# Tuning a minibinder against a winged helix-turn-helix protein

The target was a winged helix-turn-helix domain-containing protein from Enterobacterales, possibly represented here by just one domain.

Target sequence: MNLDKRIKIRNLDVLTPAGEKFRLRWKEYQILSLLVARSPELVTRTEIIENIWKGTYCSDSTINQTIKSIRQKISDGEHTLIRTIPRLGYKVENQAVFHFIWLC

Starting minibinder, 79 residues long: SEVELPPGMADDPLGLGMMPMINPELMEEYRRRGRKSEKARREIVRKMIEYLETAEPKDDNEREMYRDIIERFKKWLAQ

Backbone model:
Amino acid sequence: MNLDKRIKIRNLDVLTPAGEKFRLRWKEYQILSLLVARSPELVTRTEIIENIWKGTYCSDSTINQTIKSIRQKISDGEHTLIRTIPRLGYKVENQAVFHFIWLC
Amino acid sequence: SEVELPPGMADDPLGLGMMPMINPELMEEYRRRGRKSEKARREIVRKMIEYLETAEPKDDNEREMYRDIIERFKKWLAQ
């Protein structure tokens, strides 16, 4: 695909196909990266907390707000890119929508 | 090892994805010398830790990122 219609992640910056640019907070980047790496598998709330908060306290409200913020920045208002699995966690069904750009 | 890499770091065996933005000179040294030698990779990662520990992050988001990257590098070096 020569014209990239994917959501581009460069460092902490998100570039949507519509040309909007947002900056991820570090935890937002880590969560999105984890979900995409595990796609299409479910990532439980416990796994997210253990991997991202690394033993510090994280309320359910904090995770919900963090996911909400990610969704806003990737234009996922319909919750189709990041799916909520009620009471369990989240998943990205199609990792091919994302392009993490590694520049050396 | 049971270290999982995020997708944005899938081609990055050390979790170096942010280093080009942070210190491009150290990242260039890593690309040049680190491909050929694990000893060189470890030496350069130690230099990266020292840089991150002495640098002044621009904001809290960057400070949190630096601390996490230092932790990842130290964990890798301990293996």
């Amino acid at each position: 695909m020569n014209l990239d219609k994917r959501i581009k992640i460069r460092n902490l910056d998100v570039l949507t196909p519509a040309g909007e640019k947002f900056r991820l907070r570090w935890k937002e980047y880590q969560i999105l990266s984890l979900l995409v790496a595990r796609s299409p598998e479910l990532v439980t709330r416990t796994e997210i907390i253990e991997n991202i908060w690394k033993g510090t306290y994280c309320s359910d409200s904090t995770i919900n707000q963090t996911i909400k913020s990610i969704r806003q920045k990737i234009s996922d208002g319909e919750h189709t890119l990041i799916r909520t699995i009620p009471r369990l966690g989240y998943k990205v069904e199609n990792q091919a929508v994302f392009h993490f750009i590694w520049l050396c | 090892s049971e270290v999982e890499l995020p997708p944005g770091m899938a081609d990055d065996p050390l979790g170096l994805g942010m280093m080009p933005m942070i210190n491009p000179e150290l990242m260039e040294e890593y690309r040049r010398r680190g491909r050929k030698s694990e000893k060189a990779r470890r030496e350069i990662v130690r230099k990266m830790i020292e840089y991150l520990e002495t640098a002044e992050p621009k904001d809290d988001n960057e400070r949190e990122m630096y601390r996490d990257i230092i932790e990842r590098f130290k964990k890798w070096l301990a293996q």

The site combined a target helix bearing aromatic Trp26 and Tyr29, the positively charged Arg25, Lys27 and Lys54, a loop around Asn11, and a tail running from Trp102 to Cys104. All structures and binding outcomes described here came from computation, and none was measured.

Initially, the binder's helix 4 set Asn61, Glu64, Met65 and Asp68 around target Trp26. Its helix 1 placed Met18, Pro20 and Met21 across the target's helix, loop and tail. Each variant added mutations to the best binder so far, the incumbent, and was compared with it. Mutations were carried forward only when a variant ranked better.

## Helices 1 and 4

Pro6→Glu + Asn61→Glu + Glu64→His ranked far worse than the starting design. On helix 4, Asn61 had hydrogen-bonded to the backbone of target Leu24 and Trp26, and Glu64 had formed a salt bridge with target Lys27. Loop residue Pro6 had only grazed target Ser33. The variant had no reliable pose, so disruption of the helix 4 contacts was a plausible but unconfirmed cause.

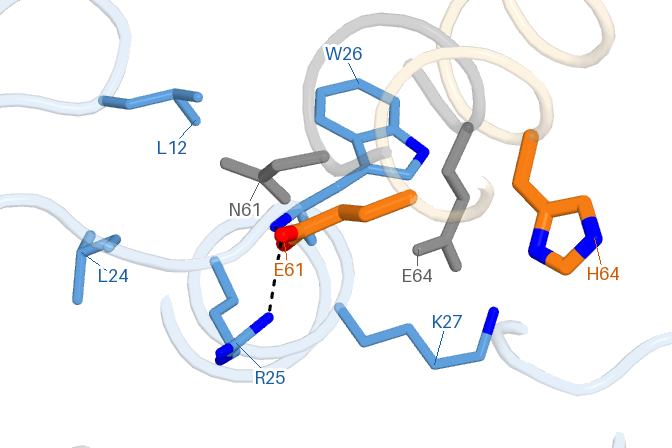
Asn61→Glu and Glu64→His near target Leu24, Arg25, Trp26 and Lys27, with old side chains gray, new ones orange and target residues blue. Only one of the repeated predictions is pictured each time, with dashes for its possible hydrogen bonds; some don't hold up in repeat predictions, and the text doesn't count them.

With Gly8→Phe + Gly17→Trp + Met65→Val, predicted affinity decreased sharply. Gly8 had made no lasting contact, Gly17 had brushed target Asn11 and Trp102, and Met65 had packed against target Trp26. The new binder could not be placed confidently. Large rings may have crowded the glycine positions, while short, branched valine may have served helix 4 poorly.

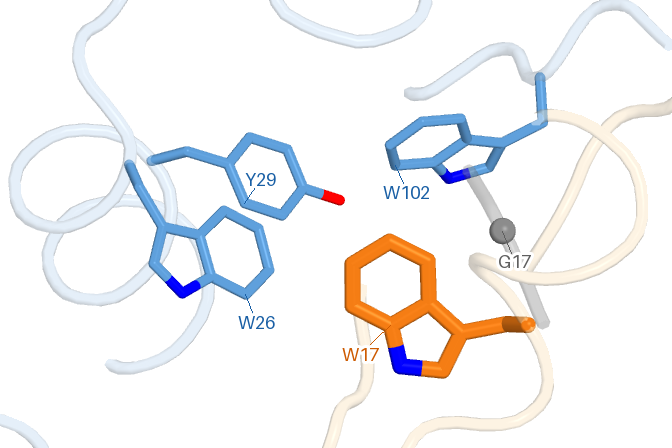
Gly17→Trp with target Trp26, Tyr29 and Trp102.

The modelled interface deteriorated with Met21→Phe + Arg31→Tyr + Asn61→Pro. Position 21 traded target Asn11 for Trp102, and position 31 on helix 2 let go of target Cys104. Pro61, unable to donate hydrogen bonds as asparagine had, merely skimmed target Leu12. The binder shifted, and its Met18 left target Trp26 and Tyr29.

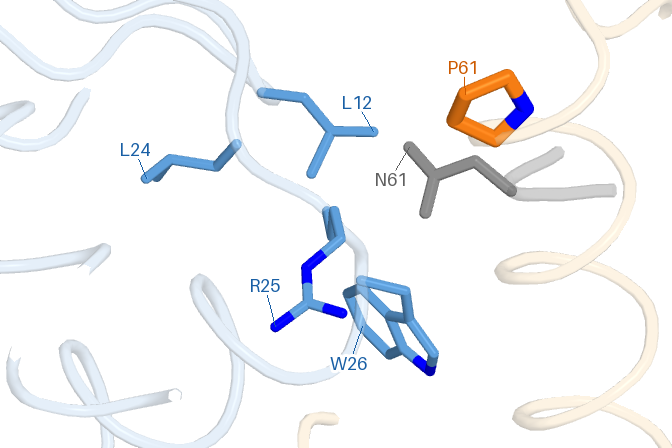
Asn61→Pro beside target Leu12, Leu24, Arg25 and Trp26.

## The binder's N-terminal loop and charged contacts

Val3→Ile + Pro7→Lys + Gly8→Arg ranked better and became the incumbent. None of these loop positions had held a steady contact. Now Ile3 packed against target Cys104, Arg8 rested on target Ala37, and Lys7 lightly touched target Val36 and Ala37. Longer side chains probably helped the loop reach the surface, although no single mutation could be credited.

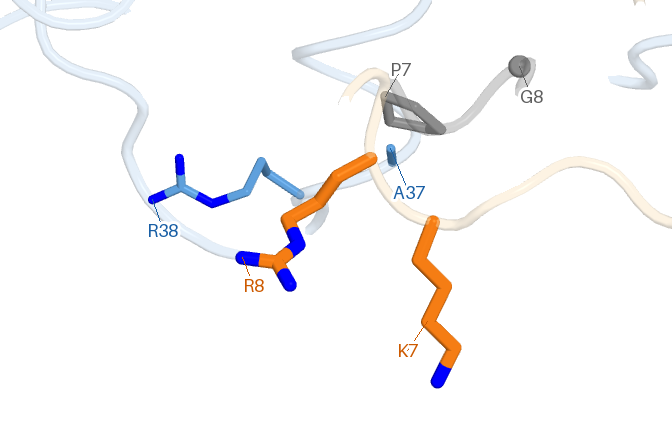
Pro7→Lys and Gly8→Arg near target Ala37 and Arg38, with the old binder overlaid on the new pose.

Gly17→Met + Arg31→Tyr + Glu64→Gln brought a large decrease in predicted affinity. Met17 gained packing on target Trp102, but Tyr31 again lost target Cys104. Gln64, similar to glutamate in size but uncharged, gave up the salt bridge to target Lys27 and scarcely met target Trp26. In the altered pose, binder Asp68 also parted from target Gln30 and Lys54, suggesting that helix 4 had loosened.

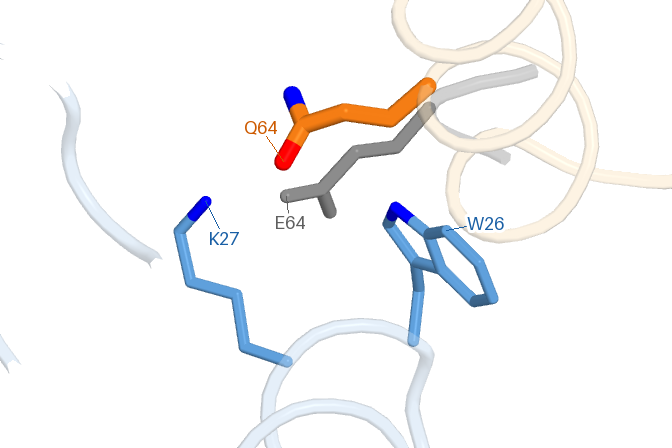
Glu64→Gln next to target Trp26 and Lys27.

Pro13→Arg + Glu62→Asp + Ile70→Ala brought a large increase in predicted affinity and became the incumbent. The replaced residues had all lacked steady contacts. Arg13 in the loop now hydrogen-bonded to target Ser33, and Asp62 on helix 4 formed a salt bridge with target Arg23, while Ala70 stayed out of contact.

The pose also moved, settling binder Met9 on target Phe100 and Trp102, and binder Ala10 on target Val36. Binder Arg8 no longer packed against target Ala37 but hydrogen-bonded to its backbone. Replacing a rigid proline may have let the loop lie along this hydrophobic surface, though the mutations were never tested separately.

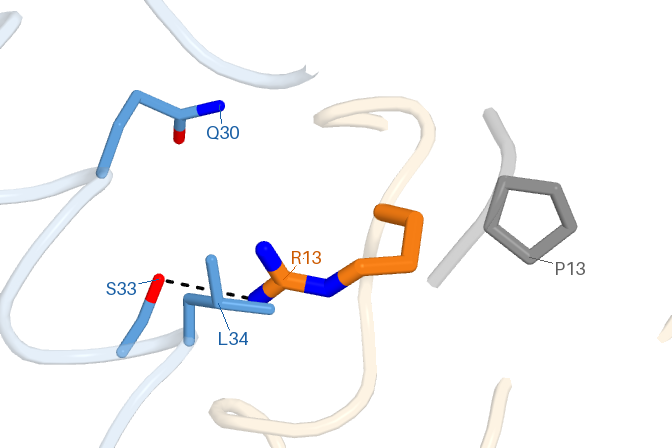
Pro13→Arg near target Gln30, Ser33 and Leu34, with the old binder overlaid on the new pose.

## Around the target's Asn11 loop

Against this incumbent, Ala10→Ser + Met21→Glu + Met27→Tyr ranked worse. Polar Ser10 lost alanine's packing on target Val36 and Phe100. Glu21 stayed against target Asn11 and formed a salt bridge with target Arg23, but also approached the negative charge of target Asp13. Tyr27 on helix 2 hardly reached target Leu103. Repulsion and lost loop packing may have outweighed the new charge pair.

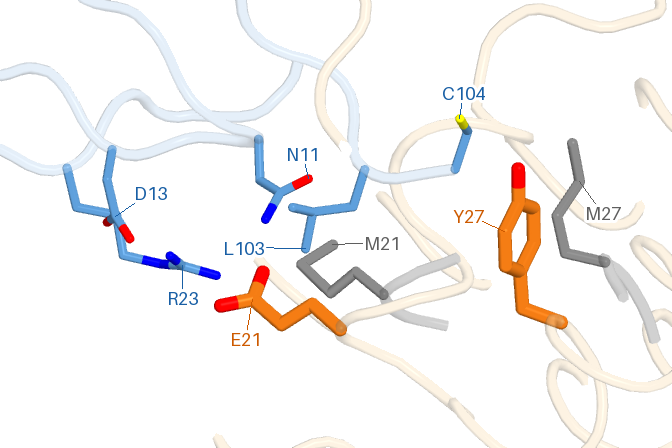
Met21→Glu and Met27→Tyr with target Asn11, Asp13, Arg23 and Leu103.

For Met21→Glu + Val45→Ile + Ala78→Glu, the modelled interface deteriorated greatly. This time Glu21 made a backbone hydrogen bond to target Asn11 and lay against target Trp102 and Leu103, while the binder's loop lost target Val36, Ala37 and Phe100. Positions 45 and 78, on helices 3 and 4, had no steady contacts before or after, leaving their contribution unexplained.

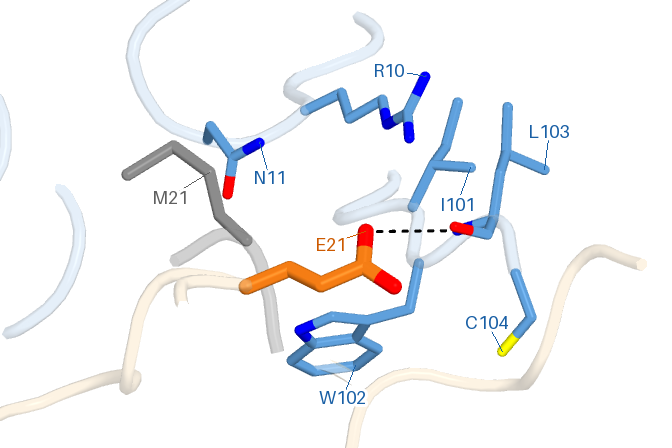
Met21→Glu near target Asn11, Trp102 and Leu103, with the old binder overlaid on the new pose.

## Around target Trp26 and Tyr29

Arg8→Phe + Ala10→Gly + Glu64→Tyr ranked much worse. Phe8 lost the hydrogen bond to target Ala37, and Gly10 lacked the methyl group that had met target Val36 and Phe100. Tyr64 packed against target Trp26 and hydrogen-bonded to target Lys27, but a neutral ring could not reproduce glutamate's salt bridges, which in this incumbent reached target Arg25 and Lys27.

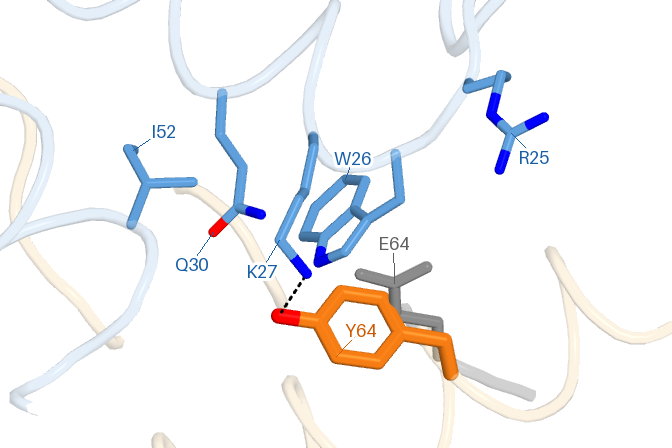
Glu64→Tyr among target Arg25, Trp26 and Lys27.

Predicted affinity decreased steeply with Met9→Trp + Met21→Thr + Asp68→Trp. Position 9 left target Phe100 and Trp102 for Trp26, and position 21 exchanged packing on target Asn11 for a backbone hydrogen bond. Trp68 still lay against target Trp26 but lost aspartate's hydrogen bond to it and the salt bridge to target Lys54. Added aromatic bulk apparently could not replace these well-matched contacts.

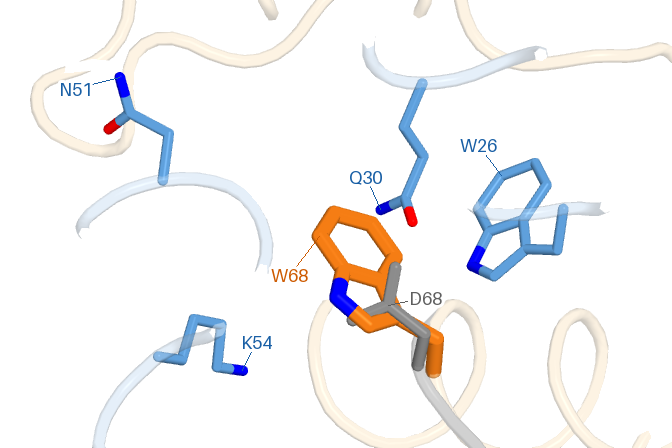
Asp68→Trp with target Trp26, Gln30, Asn51 and Lys54.

The variant Met21→Asn + Glu64→Ile + Met65→Val ranked far worse and yielded no dependable pose. It removed the methionines that had covered target Asn11 and Trp26, along with the charge facing target Arg25 and Lys27. Isoleucine and valine both branch close to the backbone, so placing them side by side may also have destabilized helix 4.

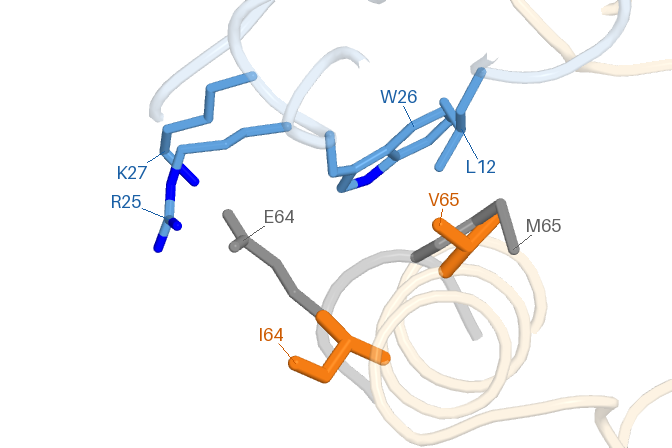
Met65→Val and Glu64→Ile beside target Leu12, Arg25, Trp26 and Lys27.

After Leu5→Lys + Pro6→Gln + Met18→Asn, the modelled interface deteriorated severely. Leu5 and Pro6 had both rested on target Trp102, whereas their polar replacements found no stable partner. Met18 had spanned target Asn11, Trp26 and Tyr29, but Asn18 hydrogen-bonded to target Ser33 in a shifted pose. The target's aromatic rings probably favored the original nonpolar side chains.

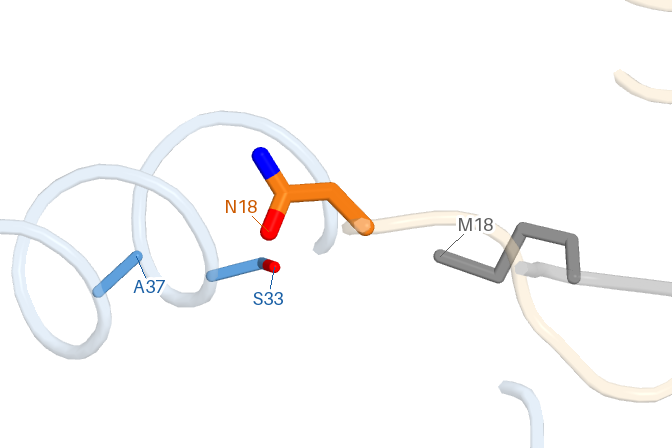
Met18→Asn near target Ser33 and Ala37, with the old binder overlaid on the new pose.

## Helix 4 beside target Lys54

Met21→Ser + Ile69→Val + Arg72→Gln decreased predicted affinity substantially. Arg72 had sat near the like charge of target Lys54, but had also hydrogen-bonded to the backbone of target Asn51. Gln72 removed both the repulsion and the bond. Val69 preserved packing on target Trp26, while Ser21 replaced packing on target Asn11 with a backbone hydrogen bond. Binder Met9 and Ala10 lost packing as the pose moved, so any electrostatic relief was apparently outweighed.

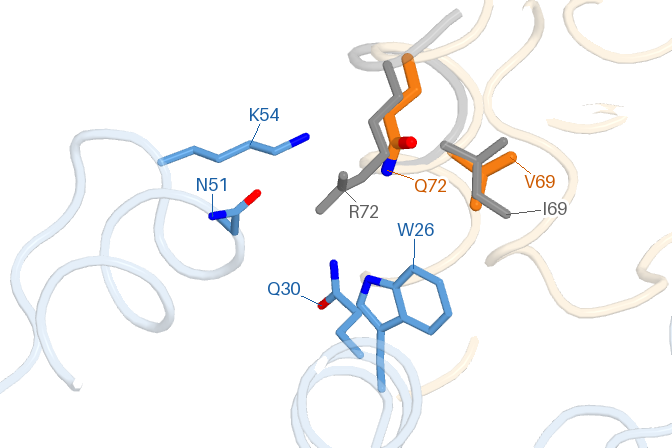
Arg72→Gln and Ile69→Val with target Trp26, Gln30, Asn51 and Lys54.

Pro6→Phe + Pro20→Val + Asp68→Glu ranked far worse, with no trustworthy placement on the target. Pro6 and Pro20 had packed against target Trp102 and Leu103, respectively. Glutamate preserved the charge at 68, but its extra length may have fitted poorly between target Trp26 and Lys54. Losing the prolines was an equally possible cause.

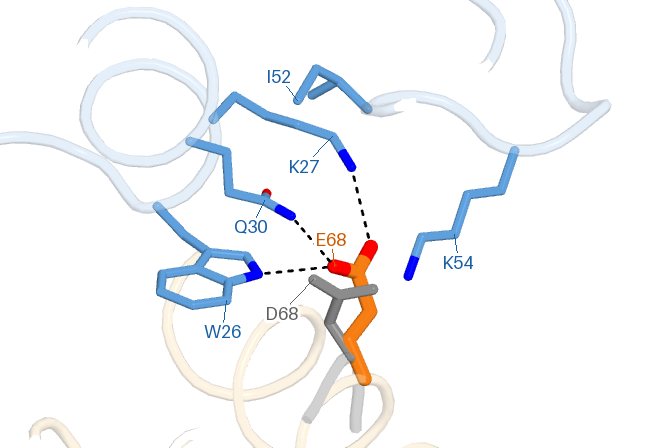
Asp68→Glu near target Trp26, Lys27, Gln30 and Lys54.

With Pro6→Val + Arg13→Leu + Arg72→Tyr, the modelled interface deteriorated greatly. Val6 left target Trp102 and only brushed target Ala37. Leu13 packed against target Tyr29 and Ser33 but could not supply arginine's hydrogen bond, and Tyr72 lost the bond to target Asn51. Binder Leu5, Arg8 and Ala10 also lost contacts, suggesting that the loop had become unseated.

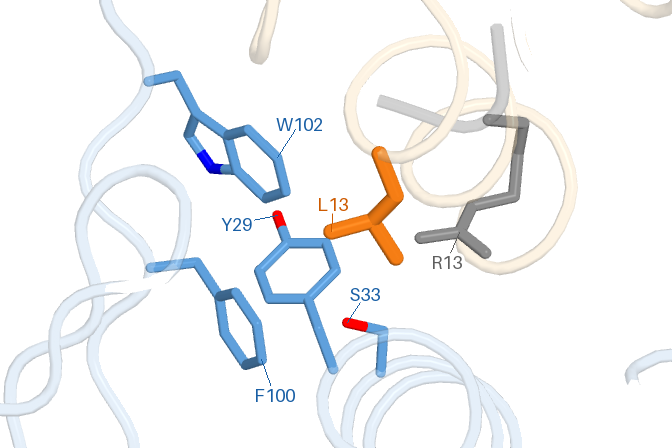
Arg13→Leu near target Tyr29 and Ser33, with the old binder overlaid on the new pose.

## Packing against the target's aromatic helix

A large decrease in predicted affinity followed Met18→Pro + Met21→Asn + Asp62→Glu. Pro18 moved onto target Ser33, with a backbone hydrogen bond to target Tyr29, and Asn21 moved onto target Trp102 and Leu103. Proline may have distorted helix 1. Glu62 kept aspartate's charge yet made only slight contact with target Arg23, consistent with that salt bridge depending on geometry too.

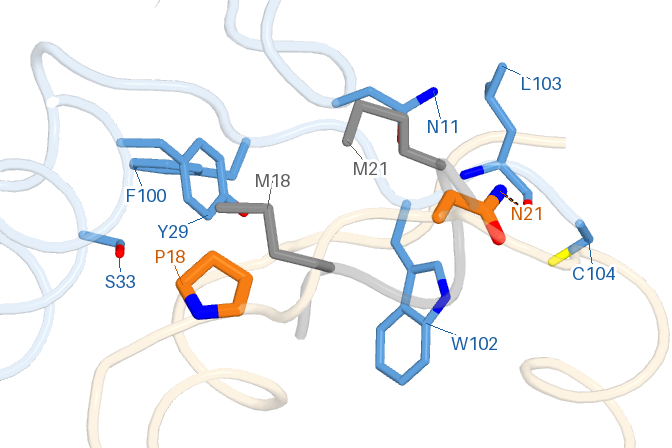
Met18→Pro and Met21→Asn near target Asn11, Tyr29, Ser33, Trp102 and Leu103, with the old binder overlaid on the new pose.

Asp11→Ile + Arg13→Ile + Met18→Phe ranked much worse. Phe18 retained methionine's partners and added target Leu12, while position 11 stayed on the fringe near target Ala37. However, Ile13 lost the hydrogen bond to target Ser33, and binder Leu5 and Pro6 came off target Trp102. The contacts implicated the loop more than Phe18.

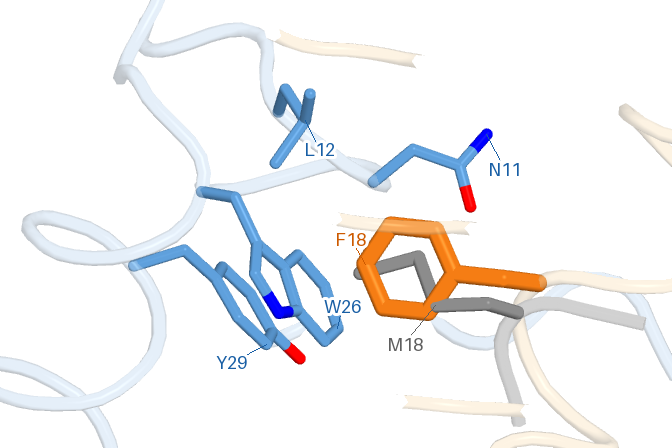
Met18→Phe against target Asn11, Leu12, Trp26 and Tyr29.

For Arg31→His + Asp68→Gly + Ile69→Lys, predicted affinity decreased sharply and the pose was uncertain. Arg31 had packed against target Cys104, and Asp68 and Ile69 against target Trp26. Glycine removed the acidic partner of target Lys54 and may have weakened helix 4, while lysine introduced a positive charge opposite an already basic patch.

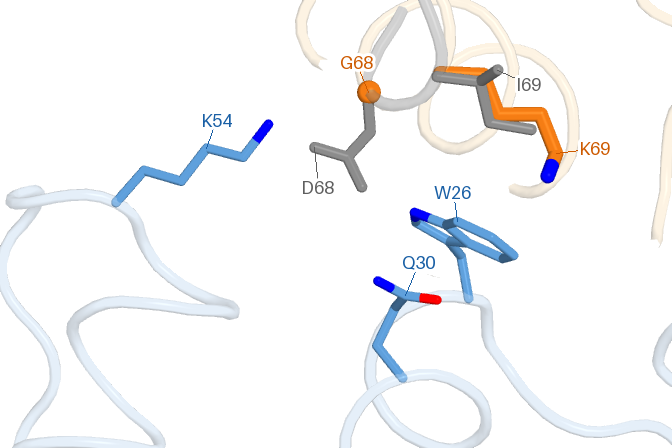
Asp68→Gly and Ile69→Lys near target Trp26, Gln30 and Lys54, with the variant overlaid on the incumbent's pose.

## What the target wanted from a binder

The best design overall carried Val3→Ile + Pro7→Lys + Gly8→Arg + Pro13→Arg + Glu62→Asp + Ile70→Ala. It ranked far better than the start, and its interface was confidently predicted.

Final sequence: SEIELPKRMADDRLGLGMMPMINPELMEEYRRRGRKSEKARREIVRKMIEYLETAEPKDDNDREMYRDIAERFKKWLAQ

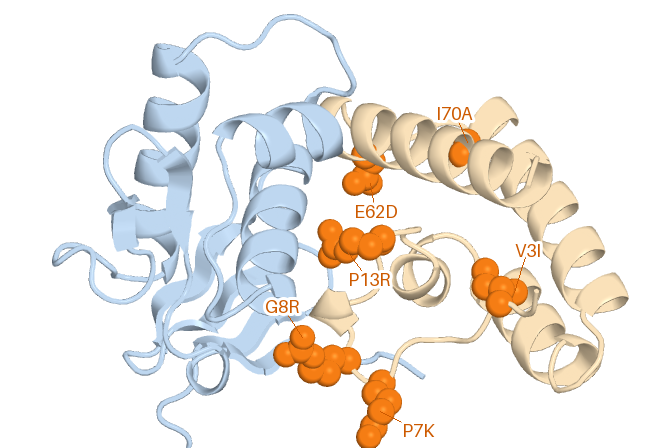
The final complex, with the target pale blue, the binder pale orange and side chains that differ from the start as orange spheres.

Because mutations always came in groups, preferences at individual positions remained inferences. On helix 4, the predictions favored nonpolar Met65 and Ile69 against target Trp26, with acids facing the surrounding positive charges: Asp62 for target Arg23, Glu64 for target Arg25 and Lys27, and Asp68 for target Lys54. Binder Asn61 and Arg72 added hydrogen bonds to the target's backbone.

On helix 1, they favored flexible, nonpolar methionines at 18 and 21, while binder Pro20 and helix 2's Arg31 met the target's tail. In the N-terminal loop, they favored nonpolar Leu5, Pro6, Met9 and Ala10 over target Val36, Phe100 and Trp102, supported by long hydrogen-bond donors at 8 and 13.

The predictions disfavored variants that removed the charge at 64 or 68, lengthened the aspartates at 62 or 68, placed valine at 65, or made the nonpolar anchors polar. New local contacts generally did not rescue a variant whose loop slipped off the target's hydrophobic patch.